The target is a YtoQ family protein from Alphaproteobacteria, possibly a single domain of it. The site is largely helical, with aromatic and small side chains interspersed with polar ones. The binder is an 88-residue minibinder.

Target sequence: MVTNNNINIFLSGEIHTEWRIDIIKESKNHDLPINFFSPETNHSNSDDCGVSILGPEENKFWHDYKGASINAIKNNIQIKKSDIIIIKFGDKYKQWNAAFDAGYAIGNNKIIITLHNKELDHALKEIDASAKAVCRSNHEVIKTLKYITTGKL

Starting binder sequence: LFDFLNSLSPSEQRYFMYLALRRLRRRGAATGSRAAQAVYIAFKALLAYYDDDDDDDDDDDDDDDDDDFDFDDDDVDAFVRMFLARLQ

Predicted starting complex, target first:
């Protein structure tokens, strides 16, 4: 019998850098037993999925609402089956979806790890108080995941 | 995803979220939901950080009838309802 002992990790937050790709690549390079999940990052698919599936909307708010509702089904399923939620908060833009996912994860008693620069410490202090780790870089995330999954530093 | 919100100018985002958070605070307190409270705190933190130069800010007053940004109340209500529904 073959069993999958991988842990499930949801990568939420900042969408302006390739931080998820870098984390997944480094996890693979270390052969870590992790399955990664994330929100839809294709901009066109994310923006238009609601109207493409359920029909057009007359204004931009309801267009976004319809798509957000469908994306939420996907995200909620993935967050609920994940063991750890990693949320990156970027420096240049407010990440409203990152804050939502952090609160959702906290409210569902999920383990969260935050990833952000020290400049955000004050603003994010309540979120970080619910986090098991506050990472400052992808490198620190990978070291944390390596220790969690292999026991090696 | 919050594509509508992110498409607004910075000032528009601030005012829209100010209106939404007021509604969320009132309705979230009534639900007692842990997730609603956590999301409210996170959004309030982002709103404050977004205004990061407001160090002489008496802008917590309830004077929000400045109509430079005329958002439809139905849109703000729908945002808050979507929000609360997704947290259930």
């Amino acid at each position: 019998m073959v069993t999958n002992n991988n842990i499930n990790i949801f990568l939420s937050g900042e969408i302006h850098t390739e931080w998820r790709i870098d984390i997944i690549k480094e996890s693979k390079n270390h052969d870590l037993p992790i399955n990664f999940f994330s929100p839809e990052t294709n901009h066109s698919n994310s923006d238009d999925c609601g109207v493409s599936i359920l029909g057009p909307e007359e204004n931009k708010f309801w267009h976004d609402y319809k798509g957000a509702s469908i994306n939420a089904i996907k995200n909620n399923i993935q967050i609920k089956k994940s063991d750890i939620i990693i949320i990156k908060f970027g420096d240049k833009y407010k990440q409203w979806n990152a804050a939502f996912d952090a609160g959702y994860a906290i409210g569902n008693n999920k383990i969260i790890i935050t990833l952000h620069n020290k400049e955000l410490d004050h603003a994010l202090k309540e979120i970080d108080a619910s986090a098991k780790a506050v990472c400052r870089s992808n490198h620190e995330v990978i070291k944390t995941l390596k220790y969690i999954t292999t026991g090696k530093l | 995803l919050f594509d509508f919100l992110n498409s607004l100018s910075p000032s528009e985002q601030r005012y829209f979220m100010y209106l939404a958070l007021r509604r969320l605070r009132r309705r979230g307190a009534a639900t007692g939901s842990r997730a609603a409270q956590a999301v409210y705190i996170a959004f309030k933190a982002l709103l404050a950080y977004y205004d990061d130069d407001d160090d002489d800010d008496d802008d917590d007053d309830d004077d929000d009838d400045d109509d430079d940004f005329d958002f439809d109340d139905d849109d703000v209500d729908a945002f808050v309802r979507m929000f609360l529904a997704r947290l259930q």

At the start, binder helices 1 and 2 meet target Trp96. Helix 3 runs along the target from Lys94 to Asn109 and reaches Ala123 and Ile127, while helix 4 spans target Phe61, Tyr65 and Phe100.

All structures are modelled, and the effect of each sequence change is inferred from the predicted interface rather than measured. Each candidate is compared with the parent, the best design up to that point.

## Candidate 1: L46A+A48I

L46A+A48I, in helix 3, is predicted to be harmful. Binder Leu46 lies against target Gln95, Trp96 and Ala99, whereas binder Ala48 has no consistent partner. The candidate cannot be placed reliably. Shortening the leucine may remove useful packing, but the edits are not separated here.

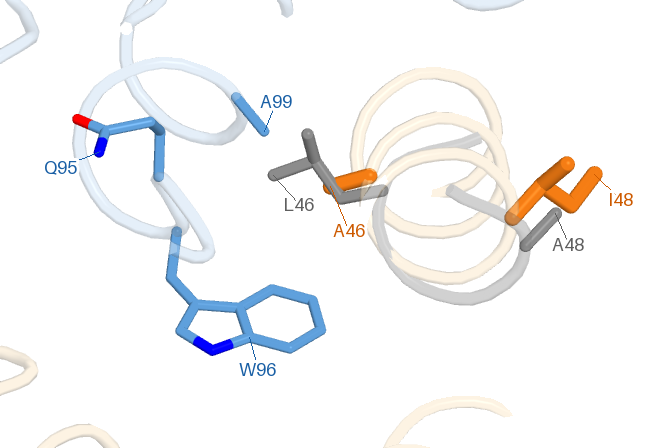
L46A+A48I near target Gln95, Trp96 and Ala99, with old side chains in gray, new ones in orange and target residues in blue. The close-ups each come from a single predicted structure, whose polar contacts are dashed; the discussion ignores those that don't recur across predictions.

## Candidate 2: R86N

R86N, in helix 4, is predicted to be harmless but brings no gain. Binder Asn86 keeps the arginine's contacts with target Ala72 and Phe100 and adds a backbone hydrogen bond to target Asn76; binder Leu1 also gains target Ala68. A long, positive side chain seems unnecessary here. The parent is retained.

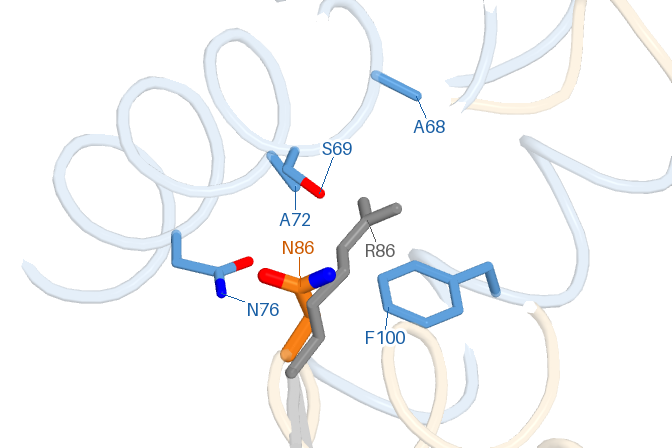
R86N with target Ala68, Ser69, Ala72, Asn76 and Phe100.

## Candidate 3: A35Y

A35Y is computed to be unfavorable. Binder Ala35, in helix 3, rests on target Gly107, and the tyrosine variant has no dependable binding mode. Alanine opposite glycine lets helices approach closely, so a bulky ring probably lacks room.

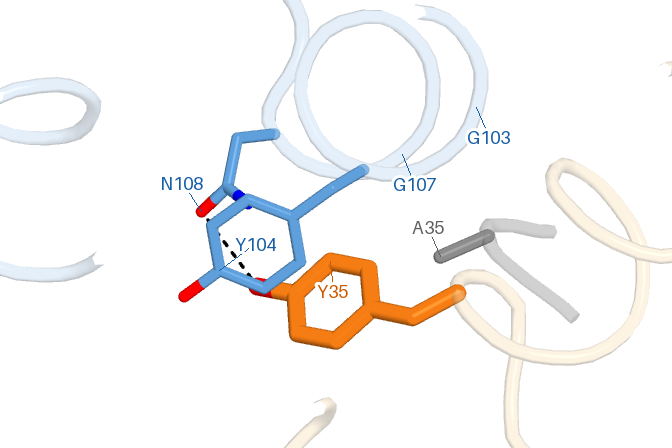
A35Y with target Gly103, Tyr104, Gly107 and Asn108.

## Candidate 4: F16T+F79H

The pair F16T+F79H is predicted to be harmful. In the parent, binder Phe16 (helix 2) grazes target Phe61 and binder Phe79 (helix 4) leans against it. The variant's placement is uncertain. More polar side chains may weaken this aromatic cluster or the binder's own core.

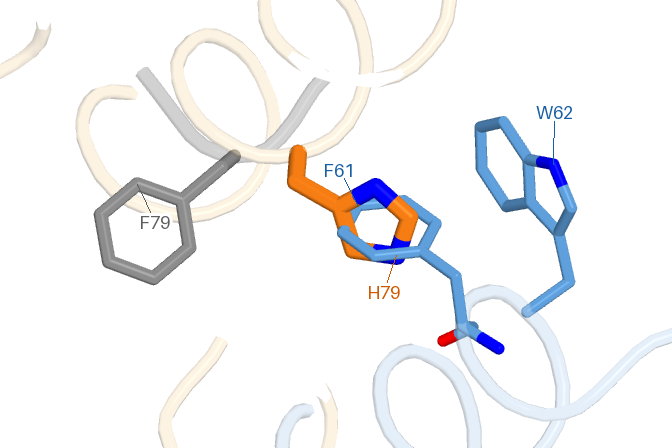
F79H near target Phe61 and Trp62, with the variant laid onto the parent's pose.

## Candidate 5: L1M+L5V+D68N+R86Q

L1M+L5V+D68N+R86Q is computed to be favorable and becomes the parent. At the binder's N terminus, Leu1 only brushes target Ser46, Asp64, Ala68 and Asn71, whereas Met1 settles against target Phe100. Binder Val5, in helix 1, has less contact with target Trp96 than the leucine does. Binder loop position 68 remains off the interface, and Gln86 preserves contact with target Ala72 and Phe100. Flexible, nonpolar methionine suits an aromatic face, but no single edit can be credited.

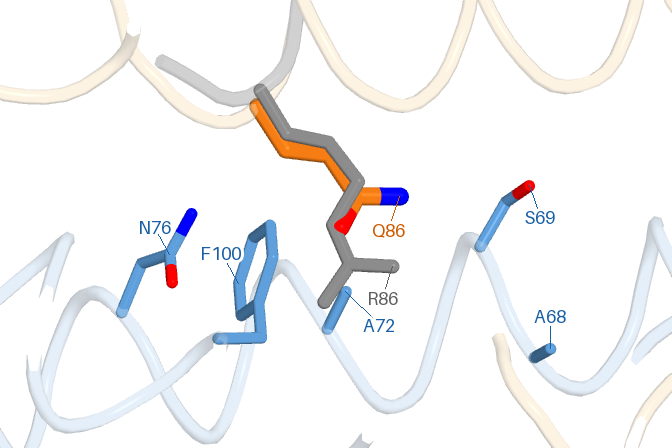
R86Q with target Ala68, Ser69, Ala72, Asn76 and Phe100.

## Candidate 6: R34V+F83T+Q86S+L87V

R34V+F83T+Q86S+L87V is predicted to be very harmful. Binder Arg34, in helix 3, hydrogen-bonds to target Asn109, which a valine side chain cannot do. In helix 4, binder Phe83, Gln86 and Leu87 surround target Phe100, with Gln86 also reaching Ala72 and Leu87 reaching Tyr104. No reliable complex emerges, plausibly because the shorter replacements give up both the bond and this cover.

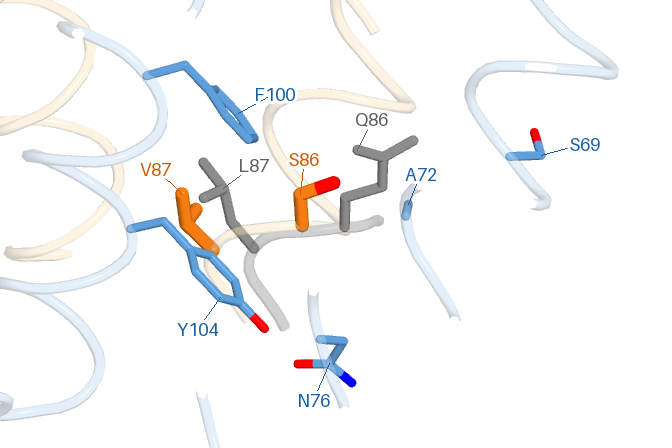
Q86S+L87V with target Ser69, Ala72, Asn76, Phe100 and Tyr104.

## Candidate 7: F4L+A35G+D75N+F79Y

F4L+A35G+D75N+F79Y is computed to be strongly unfavorable. Binder Phe4 (helix 1) and Asp75 (helix 4) flank target Phe61, and binder Ala35 meets target Gly107; binder Phe79 has no persistent contact in this parent. The candidate's position is unresolved. Losing the Phe4 ring or putting helix-weakening glycine into helix 3 could each contribute.

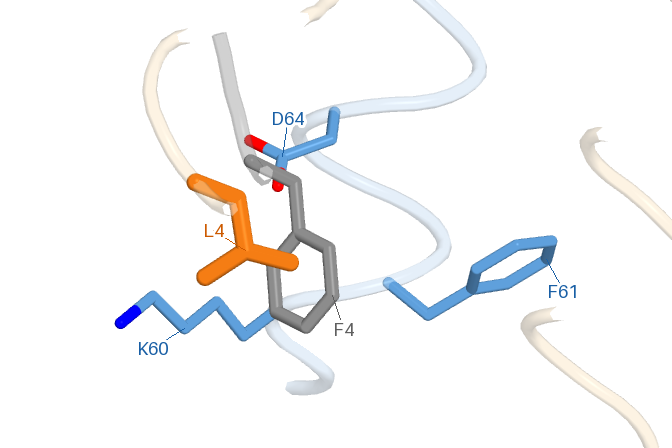
F4L with target Lys60, Phe61 and Asp64.

## Candidate 8: A45S

A45S, in helix 3, is predicted to be helpful and is carried forward. Binder Ala45 only skims target Ala123, while serine makes fuller contact, although binder Phe4 loses target Phe61. The hydroxyl probably bridges a small gap and offers a polar group within reach of the target backbone.

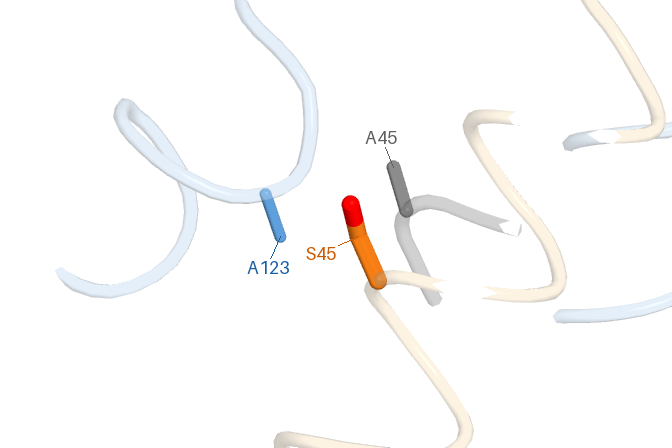
A45S with target Ala123.

## Candidate 9: D3E+L47A

D3E+L47A is computed to be unfavorable. Binder Asp3, in helix 1, lies near the like charges of target Asp47 and Asp64; glutamate keeps that arrangement and comes up against Asp47, possibly adding repulsion. Binder position 47, in helix 3, is marginal to target Trp96 as either leucine or alanine, but binder Tyr50 loses its contact with that ring. Either edit could be responsible.

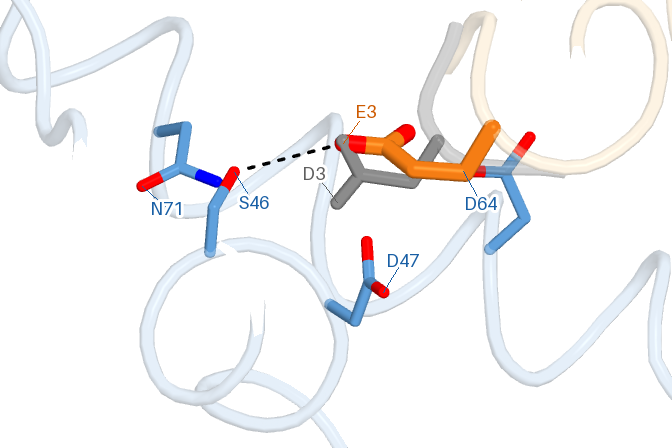
D3E with target Ser46, Asp47, Asp64 and Asn71.

## Candidate 10: K44R+M82Q

K44R+M82Q is computed to be favorable, giving a new parent. In helix 4, binder Gln82 keeps methionine's contact with target Tyr65 and adds a hydrogen bond to target Ser69, a pairing that suits an amide. In helix 3, binder Lys44 has no regular partner, while arginine just reaches the oppositely charged target Glu126. Binder Phe4, Ala78 and Gln86 also gain contact with target Phe61, Trp62 and Ala72, respectively. Each edit's share is unknown.

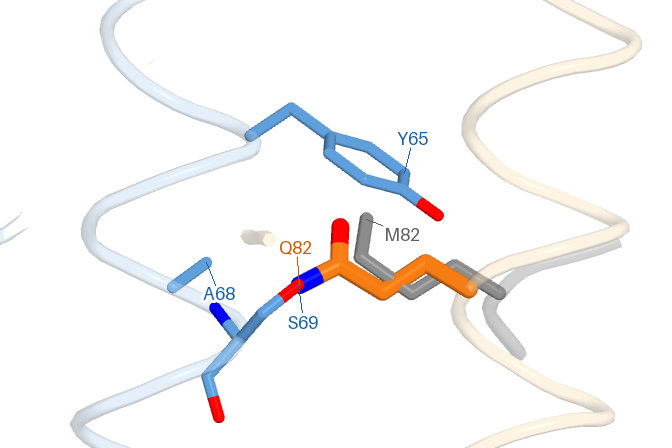
M82Q with target Tyr65, Ala68 and Ser69.

## Candidate 11: L46A

On its own, L46A is predicted to be very harmful. Binder Ala46 still touches target Trp96 but no longer reaches Gln95. Binder Phe83 gains target Phe100, yet binder Asn6 loses its hydrogen bond to target Asn97, and binder Arg34 and Ala35 lose target Gly107 and Tyr104. Leucine's bulk appears to help seat helix 3 as a whole.

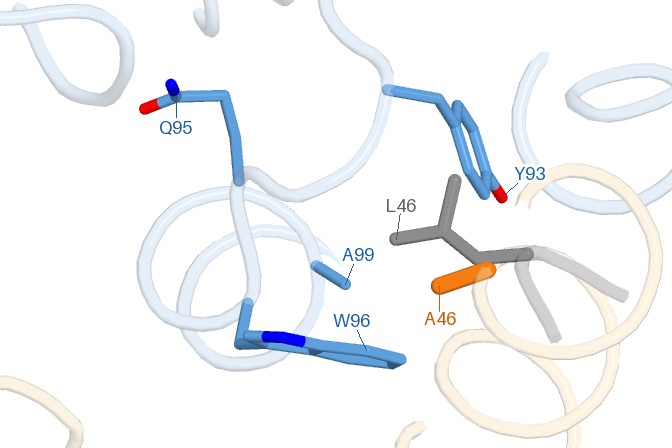
L46A with target Tyr93, Gln95, Trp96 and Ala99.

## Candidate 12: A48I

A48I alone is computed to be unfavorable. Neither side chain at this helix 3 position engages the target; elsewhere, binder Ala35 loses target Tyr104 and binder Phe83 gains target Phe100. The contacts offer no clear explanation, though β-branched isoleucine generally suits helices less than alanine. Both edits of candidate 1 are thus unfavorable individually in this later parent.

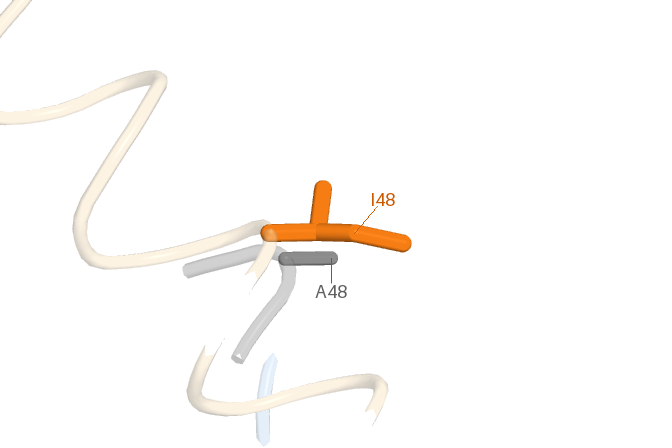
A48I, with no target residue close enough to be drawn.

## Candidate 13: A42K

A42K is computed to be strongly unfavorable. Binder Ala42, in the middle of helix 3, faces target Ala99 and Ile127, and the lysine variant finds no well-defined placement. Burying a charge against this nonpolar patch is a likely cause.

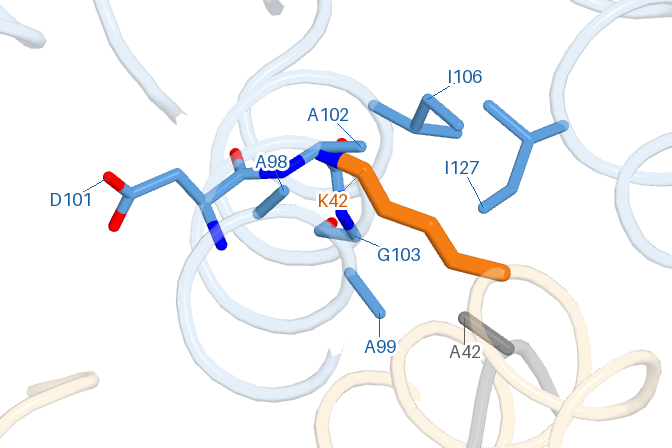
A42K near target Ala99, Ala102, Gly103, Ile106 and Ile127, with the variant laid onto the parent's pose.

## Candidate 14: D3G+Y50D

D3G+Y50D is predicted to be harmful. Binder Gly3 removes the like-charge pairing with target Asp47 and Asp64 and forms a backbone hydrogen bond to Asp64. However, replacing binder Tyr50 in helix 3 with aspartate forfeits contact with target Trp96. Binder Phe4 and Ser45 gain contacts, while binder Asn6, Arg34 and Ala35 lose them. The missing aromatic cover, or glycine's flexibility, may outweigh any charge relief.

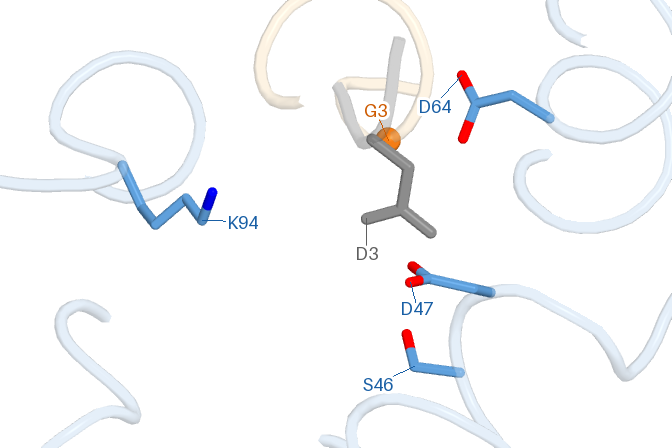
D3G with target Ser46, Asp47, Asp64 and Lys94.

## Candidate 15: D75M

D75M is computed to be neutral, and the parent stays. Like the aspartate, binder Met75 lies against target Phe61. Binder Asp3 and Phe4 gain contacts around target Asp64, while binder Ala35 and Ala42 lose target Tyr104 and Ala99. This helix 4 position seems to accept either a charged or a nonpolar side chain.

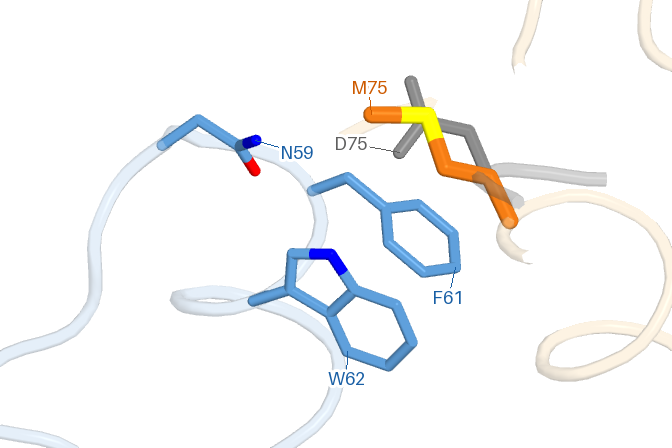
D75M with target Asn59, Phe61 and Trp62.

## Candidate 16: L46I

L46I is predicted to be harmful. Like alanine, binder Ile46 retains target Trp96 and loses Gln95. New contacts from binder Asp3, Phe79 and Phe83 do not compensate. Isoleucine matches leucine in size but branches nearer the backbone, which suggests that shape and reach matter here as well as hydrophobicity.

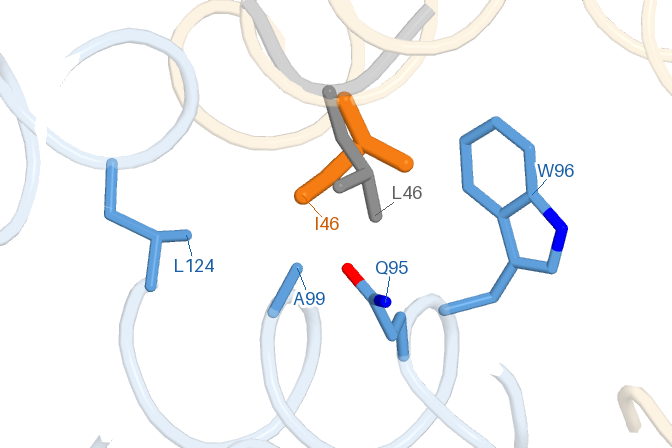
L46I with target Gln95, Trp96, Ala99 and Leu124.

## Candidate 17: A42F+Y49I

A42F+Y49I, in helix 3, is predicted to be helpful and is adopted. Where binder Ala42 meets target Ala99 and Ile127, phenylalanine spreads across Ala102, Gly103, Ile106, Glu126 and Ile127. Binder Ile49 keeps the tyrosine's contact with target Ala123 and exchanges Leu120 for Lys92, and binder Ser45 gains target Glu126. The ring plausibly fills a hollow that alanine leaves open, although its effect is not isolated. The fit also suggests that lysine's drawback here is charge more than size.

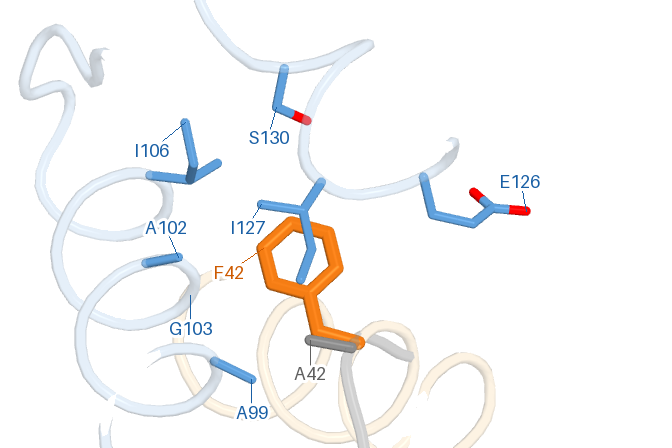
A42F with target Ala99, Ala102, Gly103, Ile106, Glu126, Ile127 and Ser130.

## Final design and target preferences

Candidate 17 is the best design overall, with a confidently modelled interface that is computed to be far more favorable than the starting one. It carries L1M+L5V+A42F+K44R+A45S+Y49I+D68N+M82Q+R86Q.

Final binder sequence: MFDFVNSLSPSEQRYFMYLALRRLRRRGAATGSRAAQAVYIFFRSLLAIYDDDDDDDDDDDDDDDDDNFDFDDDDVDAFVRQFLAQLQ

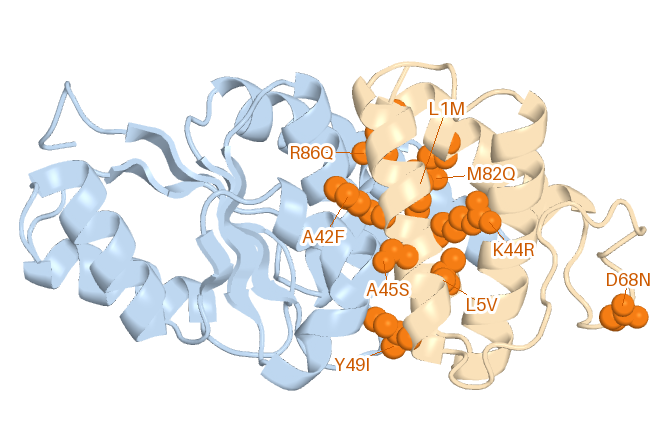
The final complex, with the target in pale blue, the binder in pale orange and side chains that differ from the start as orange spheres.

The predictions favor broad nonpolar cover of target Trp96 and Phe100. Binder Phe2 and Phe43 touch both rings; Val5, Met17, Leu46 and Tyr50 add to Trp96, and Met1, Val39 and Leu87 to Phe100. Binder Phe4 meets target Phe61.

Along binder helix 3, single edits support leucine at 46, alanine rather than tyrosine at 35, and serine at 45, which in the final model hydrogen-bonds to the backbone of target Ala123. Paired edits support phenylalanine at 42 with isoleucine at 49.

Polar side chains suit the margins, where binder Asn6, Gln13 and Arg34 hydrogen-bond to target Asn97, Trp96 and Asn109, respectively. Binder Gln82 lies against target Tyr65, though its bond to Ser69 is not seen in the final model. Binder positions 75 and 86 tolerate some variation.

The predictions disfavor a buried positive charge at binder position 42, bulk at 35, a shorter or β-branched residue at 46, and isoleucine at 48. Combinations that shrink the side chains around target Phe100 or withdraw aromatic rings from target Phe61 or Trp96 are also best avoided.